The surface this binder covers is a patch of beta strands, bordered by loops and a short stretch of helix, on a pyridoxamine 5'-phosphate oxidase N-terminal domain-containing protein. The strands carry both glutamates and hydrophobic residues, and one loop is rich in glycine and proline. All structures and binding effects described here come from computation, and none has been measured.

The target sequence: MASWQEFEKEIPDLAARVVASMGKGRHKTMATLRADGSPRISGTEVEFKDGEVWIGSMPGAVKALDLRRDGRVAIHSPSDDPDDANPGAWSGDAKLSGRAVEVDDAAVLQAYGGPPGQEFHLFRIDVSEVVFTRVDEEGEHLVVDMWHEGRGRRVVRRK

The binder is a nanobody, which starts as: QVQLVESGGGLVRPGGSLRLSCAASGSDIRIYVMGWYRQAPGKQRELVARISSDGSTNYADSVKGRFTISRDNAKNAVYLQMNSLKPEDTAVYYCNAKKSYSSIFAYWGQGTQVTVSS

Predicted starting complex, target first:
Amino acid sequence: MASWQEFEKEIPDLAARVVASMGKGRHKTMATLRADGSPRISGTEVEFKDGEVWIGSMPGAVKALDLRRDGRVAIHSPSDDPDDANPGAWSGDAKLSGRAVEVDDAAVLQAYGGPPGQEFHLFRIDVSEVVFTRVDEEGEHLVVDMWHEGRGRRVVRRK
Amino acid sequence: QVQLVESGGGLVRPGGSLRLSCAASGSDIRIYVMGWYRQAPGKQRELVARISSDGSTNYADSVKGRFTISRDNAKNAVYLQMNSLKPEDTAVYYCNAKKSYSSIFAYWGQGTQVTVSS
């Protein structure tokens, strides 16, 4: 696992594209694991702050309980559709996966806190995979720009 | 990330007025729900006023008719006009930014002290 900061320092242009894609909307799609190992999809807010990737949750939310039990997580940027008439103008999409680590330091929780008087769960995400996908300018290829911890950056073009 | 700095607090007599300012930097406030909260010693922080990106406002019952929140997107600033101040308005006042009313994440300023005393 790498911290977001370590990944960002290694590949700053890919990190910037991912942050931009995640910022297209308030809610991202998150995958977590149920107790029996089956997948769960939920909506989540994601914050890129102080060189880290953060997710928060209200107390007792099932996605937070999933992450406490098994920190494996994946997040996809907000969905948008390419214009069939101009697919090369699509802004692309992004995803990341790794492990969520709960933060219980009171000062950190206060700095990122939600509504006053409410408790919440705060997780930092360490990454093992980061992917940005777009269509080339000609509209002919899907361009997959990816990084995996231990393997580095790779770009693949597909028809 | 947005940074918020409050100013305009001070000591004022009951019945007086103050205008608080919240200067934002690092992000455009047009995308945020902006708010003022306050915290008196030994109490929990409470909402005072909130203003949405579309200009819609919401006020705590204890301040309705006396306080007015406004935003100036061109100056990247939010204000709280406080009239007819009472001793129970004594608190540290905090500016706050959220991307939506229900957002789990919030950005806070450092606070500015308001003291209403004879």

Residues are numbered sequentially along each chain, not by an antibody scheme. Each step changes the best design so far, mostly in the binder's three variable loops, CDR1 to CDR3.

The first step is F105H, in CDR3. The starting design cannot be placed reliably on the target, so the phenylalanine's partners are unknown. Compared with the start, the variant is predicted to be worse. It has no dependable placement either, so contacts cannot explain why the smaller, more polar ring does less well. F105 stays.

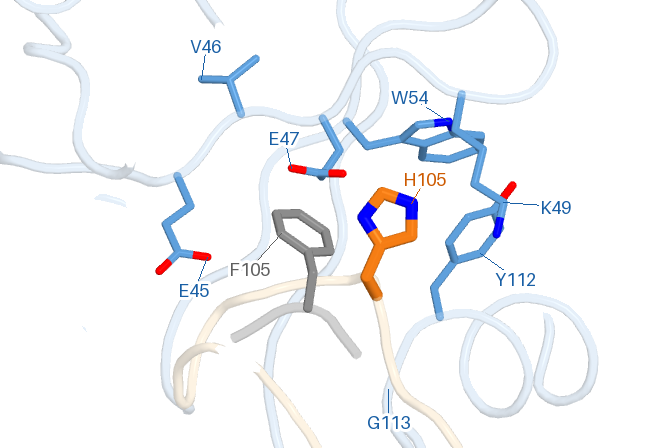
F105H near target E45, E47, W54 and Y112, with the old side chain gray, the new one orange and target residues blue. Dashes in these pictures mark polar contacts in a single prediction; only those that persist from model to model count as bonds in the text.

Step two makes K98Q and A106G in CDR3, again with no earlier contacts to go on. The pair is expected to raise affinity, and both changes are carried forward. The binder now settles into a defined position: Q98 rests on target P115, and the G106 backbone hydrogen bonds to the backbones of target Y112 and G113. Lacking a side chain, glycine may let the main chains draw close, though removing the charge at position 98 could also contribute.

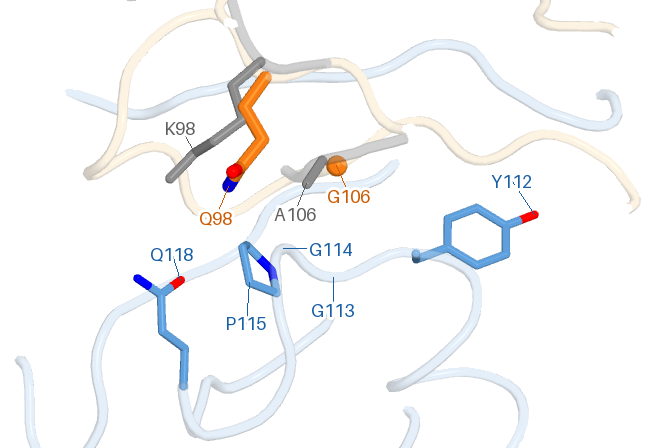
K98Q and A106G beside target Y112, G113, G114, P115 and Q118.

Step three combines R50K in CDR2 with S103D and F105I in CDR3. Binder R50 has no lasting contact, S103 grazes target R26, E45 and Q118, and F105 lies against target E45, E47, W54, I55, G56 and L122. This variant is predicted to bind far more loosely and is dropped. It has no reliable placement. Isoleucine may not fill the ring's space, and aspartate may repel E45, but these effects cannot be separated.

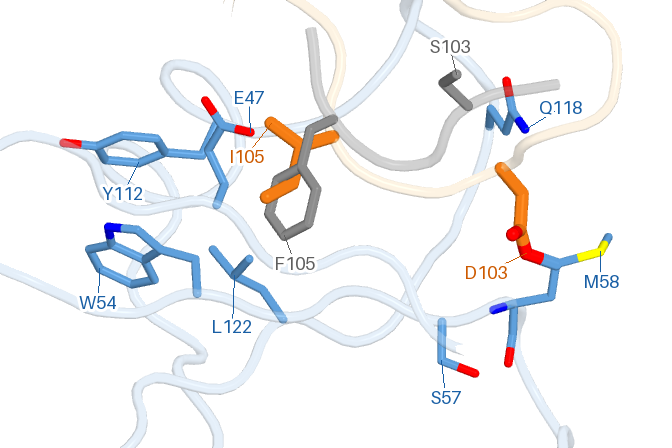
F105I and S103D with target E47, W54, M58, Q118 and L122.

Step four pairs R50K with S100Q in CDR3, where the serine hydrogen bonds to target R26. Where these changes are made, predicted affinity is roughly preserved, and neither is adopted. K50 makes no persistent contact, and Q100 only brushes R26, so the serine's bond seems to be worth little. Since R50K is tolerated here, the CDR3 changes probably caused the previous step's loss.

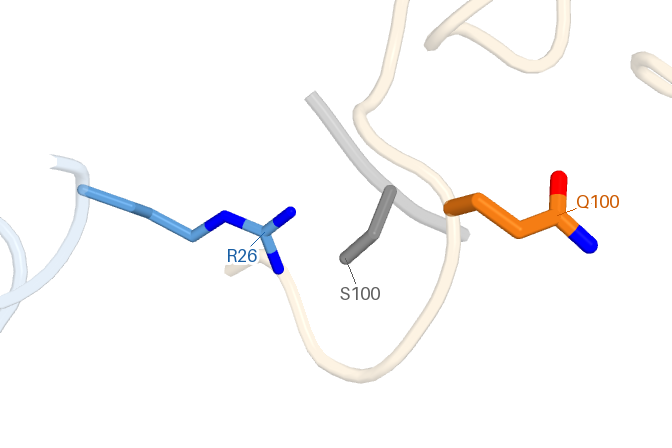
S100Q next to target R26.

Step five makes S100L, I104S and G106Y, all in CDR3. S100 bonds to target R26, and G106 to target Y112 and G113. I104 sits against target E45, G56, S57, M58 and F120, while its backbone bonds to E45 and G114. Together the changes greatly weaken predicted affinity and are discarded. No clear binding position remains. Plausibly, serine leaves a hydrophobic patch uncovered and tyrosine crowds the close backbone pairing.

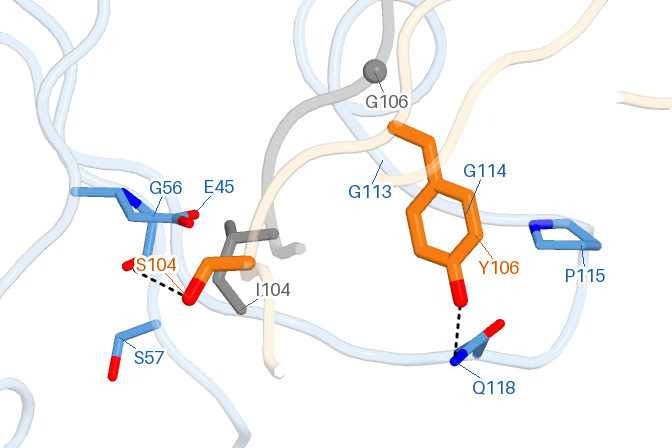
I104S and G106Y among target E45, G56, S57, G113 and G114.

Step six tries I31F, at a CDR1 position with no regular target partner, and Q98E, where the glutamine rests on target P115. Computed affinity is sharply diminished versus the best design so far, and neither change is kept. The variant cannot be placed with confidence. Glutamate has nearly glutamine's shape, so its charge is a suspect beside this uncharged loop, although the bulkier F31 could instead disturb the binder's own loops.

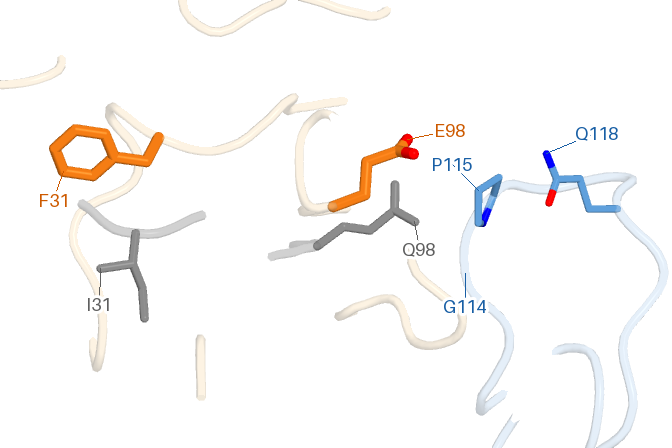
Q98E and I31F, shown with target G114, P115 and Q118.

Step seven is Y107K alone. This CDR3 tyrosine lies against target E47 and hydrogen bonds to it. Against the best design so far, the prediction is far worse, so Y107 stays. The lysine variant finds no convincing position on the target. A positive charge near a glutamate looks attractive, but a flexible lysine apparently cannot replace a rigid ring that supplies both packing and a hydrogen bond.

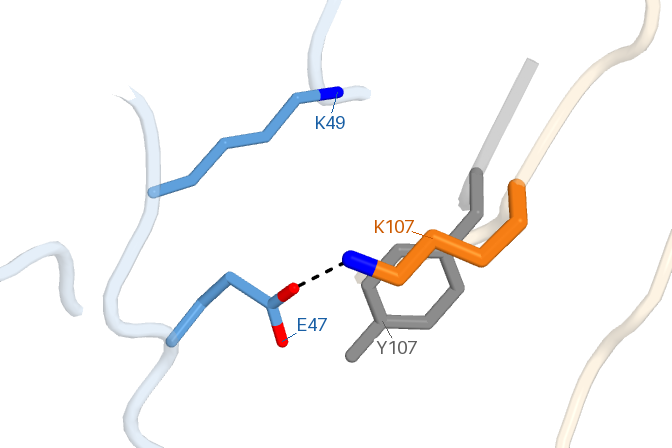
Y107K near target E47 and K49.

Step eight joins R50T with Y107I, replacing an arginine without a stable contact and the tyrosine on target E47. The pair is expected to lower affinity greatly and is set aside. There are no trustworthy new contacts to inspect. Isoleucine is hydrophobic but has neither a flat ring nor a hydroxyl, so nonpolar bulk alone seems insufficient here, though R50T may share the blame.

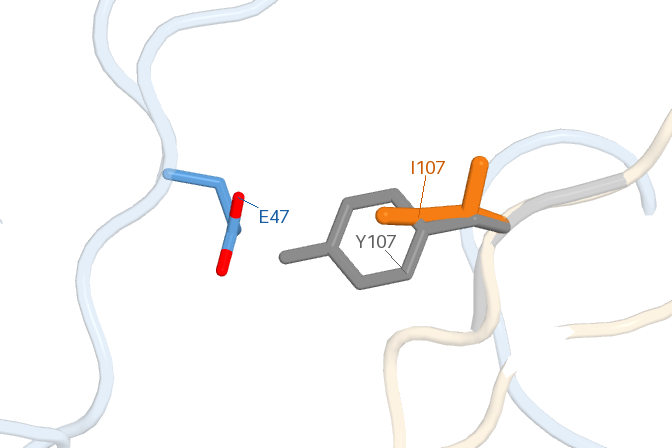
Y107I beside target E47, with the variant laid onto the earlier design's pose.

Step nine makes R50F and Y107K, again starting from an unengaged R50 and a Y107 that holds target E47. The modelled binder attaches far more loosely, and both changes are rejected. Its placement is again uncertain. Y107K caused a large loss by itself, so the simplest reading is that phenylalanine at position 50 does not rescue it.

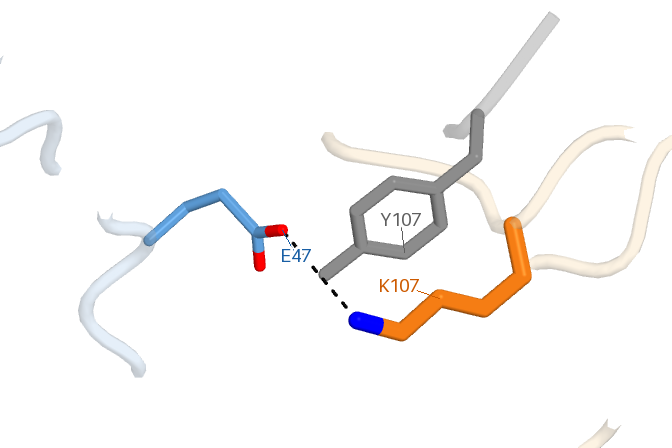
Y107K with target E47.

Step ten is S100W, replacing the serine that hydrogen bonds to target R26. With this change, predicted affinity climbs, and W100 is carried forward. The tryptophan lies against target R26 and E45. Elsewhere, binder Q1 gains hydrogen bonding to target D50, Q98 shifts from target P115 to G114, and binder Y37 leaves P115. A broad aromatic ring is a good partner for arginine's flat, charged group, which may explain the gain in this setting, along with the adjustments around it.

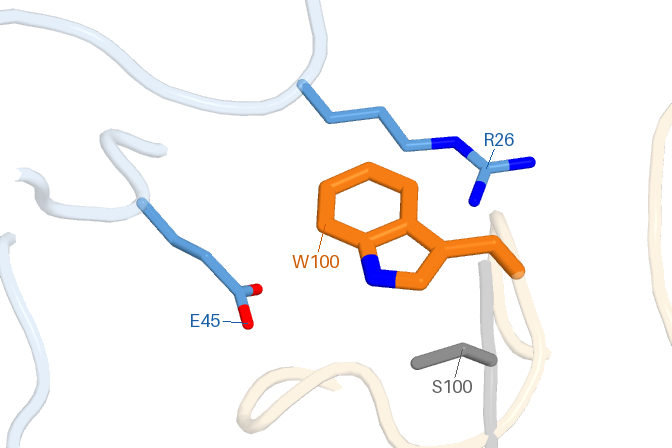
S100W beside target R26 and E45.

Step eleven makes I31L, W100S and Y101K. W100 covers target R26 and E45, while neither I31 nor CDR3's Y101 touches the target consistently. The combination weakens predicted affinity and is not kept. S100 regains its bond to R26, and L31 and K101 find no partner. Binder Y37 and Q98 return to target P115, but Q1 loses contacts with target K49 and D50, and I104 no longer presses on E45. Removing the ring is the likeliest cause, since it reverses the preceding gain.

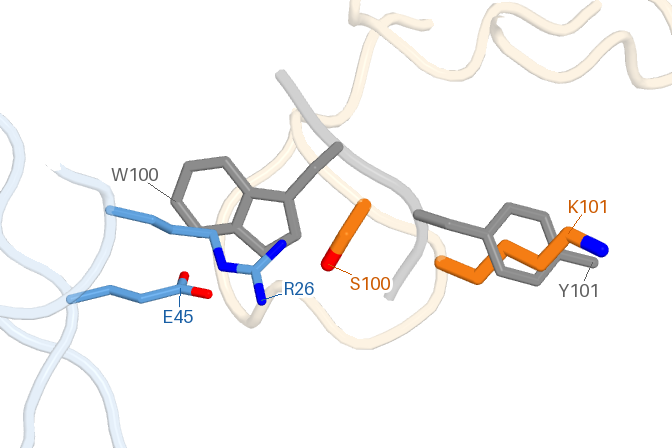
W100S and Y101K near target R26 and E45.

Step twelve changes consecutive residues with S103R, I104S and F105L. S103 now hydrogen bonds to target E45. I104 lies on target E45, G56, S57 and F120, with backbone bonds to E45 and G114, and F105 meets target E45, E47, W54, I55 and L122. Predicted affinity falls far below the best design so far, and all are dropped. No dependable binding position survives. Shrinking both hydrophobic side chains probably hollows out the interface, and arginine may be too long for the serine's place despite its complementary charge.

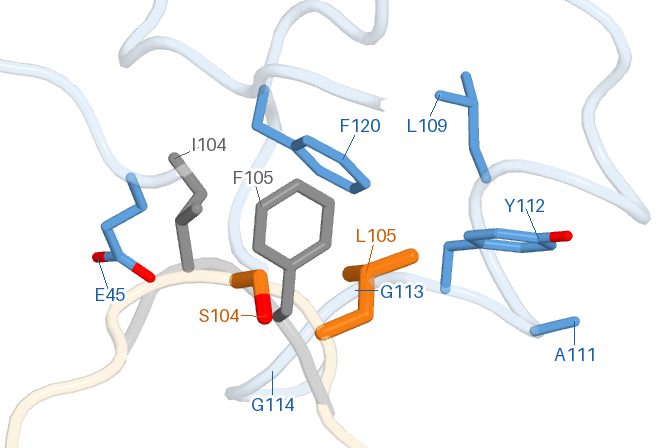
F105L and I104S near target E45, Y112, G114 and F120, with the variant laid onto the earlier design's pose.

Step thirteen combines I29V in CDR1, N58E in CDR2 and W100S. Of the old residues, only W100 steadily touches the target, at R26 and E45. The variant is computed to be worse than the best design so far, which stands. V29 and E58 remain unengaged, and S100 merely skims R26. Binder Q1 loses its bonding to target D50, and Q98 slides from target G114 back to P115. This largely undoes step ten, again pointing to the missing tryptophan.

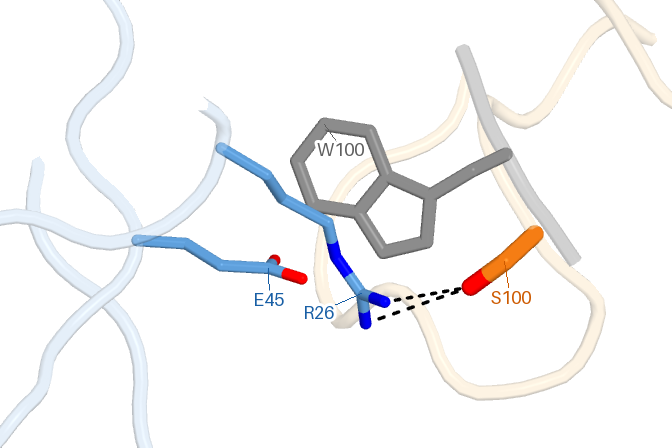
W100S with target R26 and E45.

Step fourteen makes I29T, Y101K and I104V. I29 and Y101 have no lasting contacts, while I104 covers target E45, G56, S57 and F120 and bonds through its backbone to E45 and G114. These changes are expected to raise affinity, and all are carried forward. T29 stays unengaged, and the K101 backbone hydrogen bonds to target R26. V104 sits on target G56, S57, M58 and F120, without the earlier backbone bonds.

Elsewhere, binder Q98 gains a hydrogen bond to target Q118, and framework residues Y37 and W108 settle on target P115. Binder Y37 and R45 leave target P116, and Q1 loses a bond to target D50. Valine keeps a branched hydrophobic shape while being slightly smaller, which may let the loop reseat, but no single change can be credited.

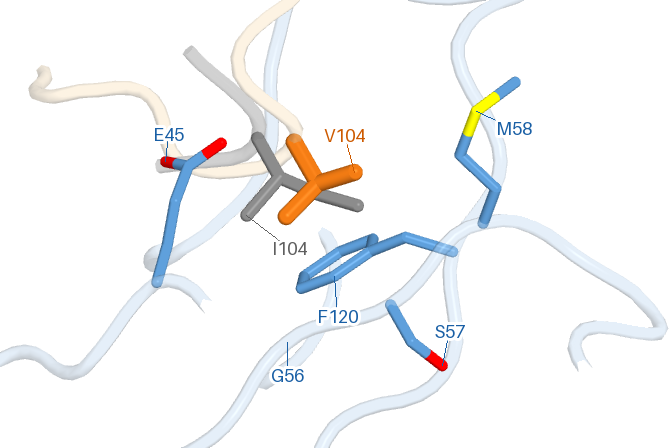
I104V among target E45, G56, S57, M58 and F120.

Step fifteen tries S103N and G106P. The serine hydrogen bonds to target E45, and the glycine pairs with the backbone of target Y112 and G113. This binder is predicted to hold the target far more loosely and is discarded. Its position on the target is unresolved. Proline lacks a backbone amide hydrogen and restricts the chain's shape, so it probably breaks the pairing, while asparagine may also fit poorly beside E45.

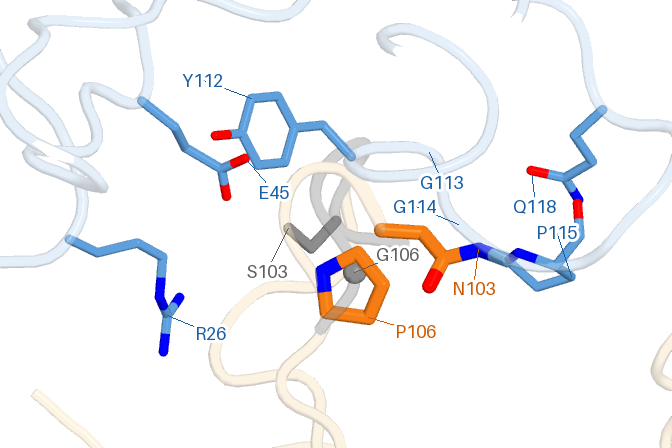
G106P and S103N with target R26, E45, Y112 and G113.

Step sixteen makes I31L and W100S. I31 has no firm contact, and W100 now rests on target R26 only. Where this pair is introduced, modelled affinity is about the same, and the best design so far is retained. L31 brushes R26, and S100 brushes target E45. Binder D28 gains a salt bridge to R26, and the backbone of binder R30 bonds to it in place of K101. Binder Y37 also gains target P116, while Q1 leaves target K49. CDR1 seems to compensate at R26, which would explain why losing the tryptophan costs less here than before.

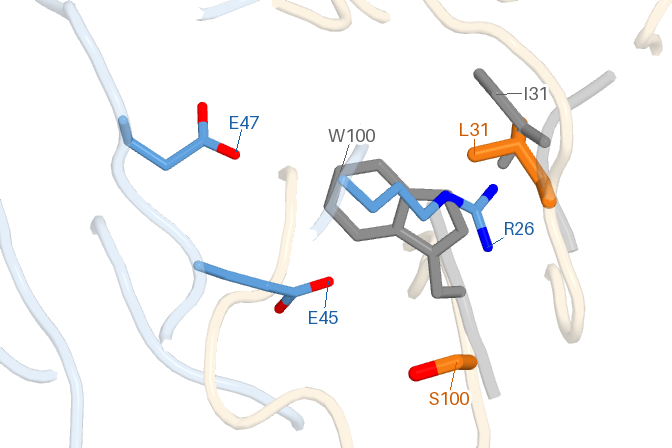
W100S and I31L near target R26, E45 and E47.

Step seventeen makes G106K and Y107S, replacing the glycine paired with target Y112 and G113 and the tyrosine on target E47. The changes severely weaken predicted affinity and are not kept. K106 retains the backbone bond to Y112 but only leans on target G113 and G114, and S107 has no stable partner. The bonds from binder Q98 to target Q118 and from K101 to target R26 also disappear. Losing the tyrosine could be enough, given step seven, and the lysine may additionally strain the backbone pairing.

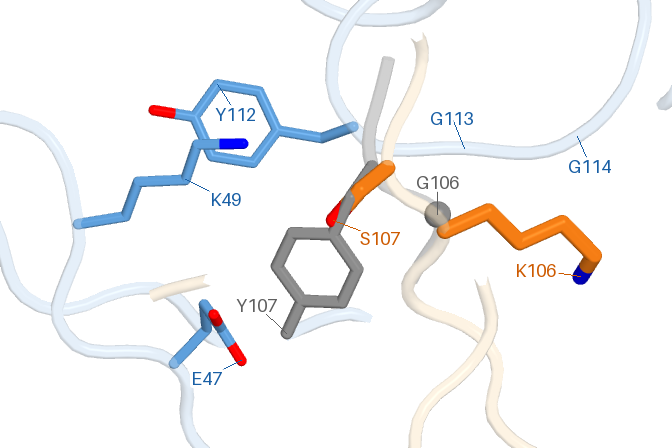
G106K and Y107S beside target E47, K49, Y112, G113 and G114.

The best design overall is the one from step fourteen, carrying I29T, K98Q, S100W, Y101K, I104V and A106G. It is predicted to bind far better than the start, with moderate confidence in the modelled interface.

Its sequence: QVQLVESGGGLVRPGGSLRLSCAASGSDTRIYVMGWYRQAPGKQRELVARISSDGSTNYADSVKGRFTISRDNAKNAVYLQMNSLKPEDTAVYYCNAQKWKSSVFGYWGQGTQVTVSS

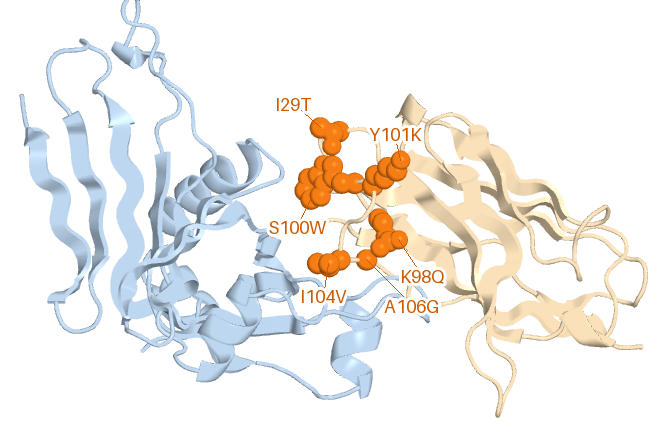
The whole final complex, with the target pale blue, the binder pale orange and the side chains that differ from the start as orange spheres.

Against this target, the predictions favor an interface carried by binder positions 103 to 107. They favor a small hydrogen-bonding serine at 103 for target E45, a compact hydrophobic residue such as valine at 104 over target G56, S57, M58 and F120, and phenylalanine at 105 against the strands around target W54. Glycine suits 106, where the backbone pairs with target Y112 and G113, and tyrosine suits 107, on target E47. Single changes support the choices at 105 and 107, while the others rest on combined changes and contacts.

Around this core, the predictions favor a neutral glutamine at 98 near target Q118, framework aromatics Y37 and W108 on target P115, and a partner for target R26, which W100 supplies and CDR1 can apparently supply instead. They argue against histidine at 105 and lysine at 107. Less directly, they warn against larger or charged residues at 103, serine at 104, aliphatic residues at 105, anything larger than glycine at 106, other replacements for Y107, and a charge at 98.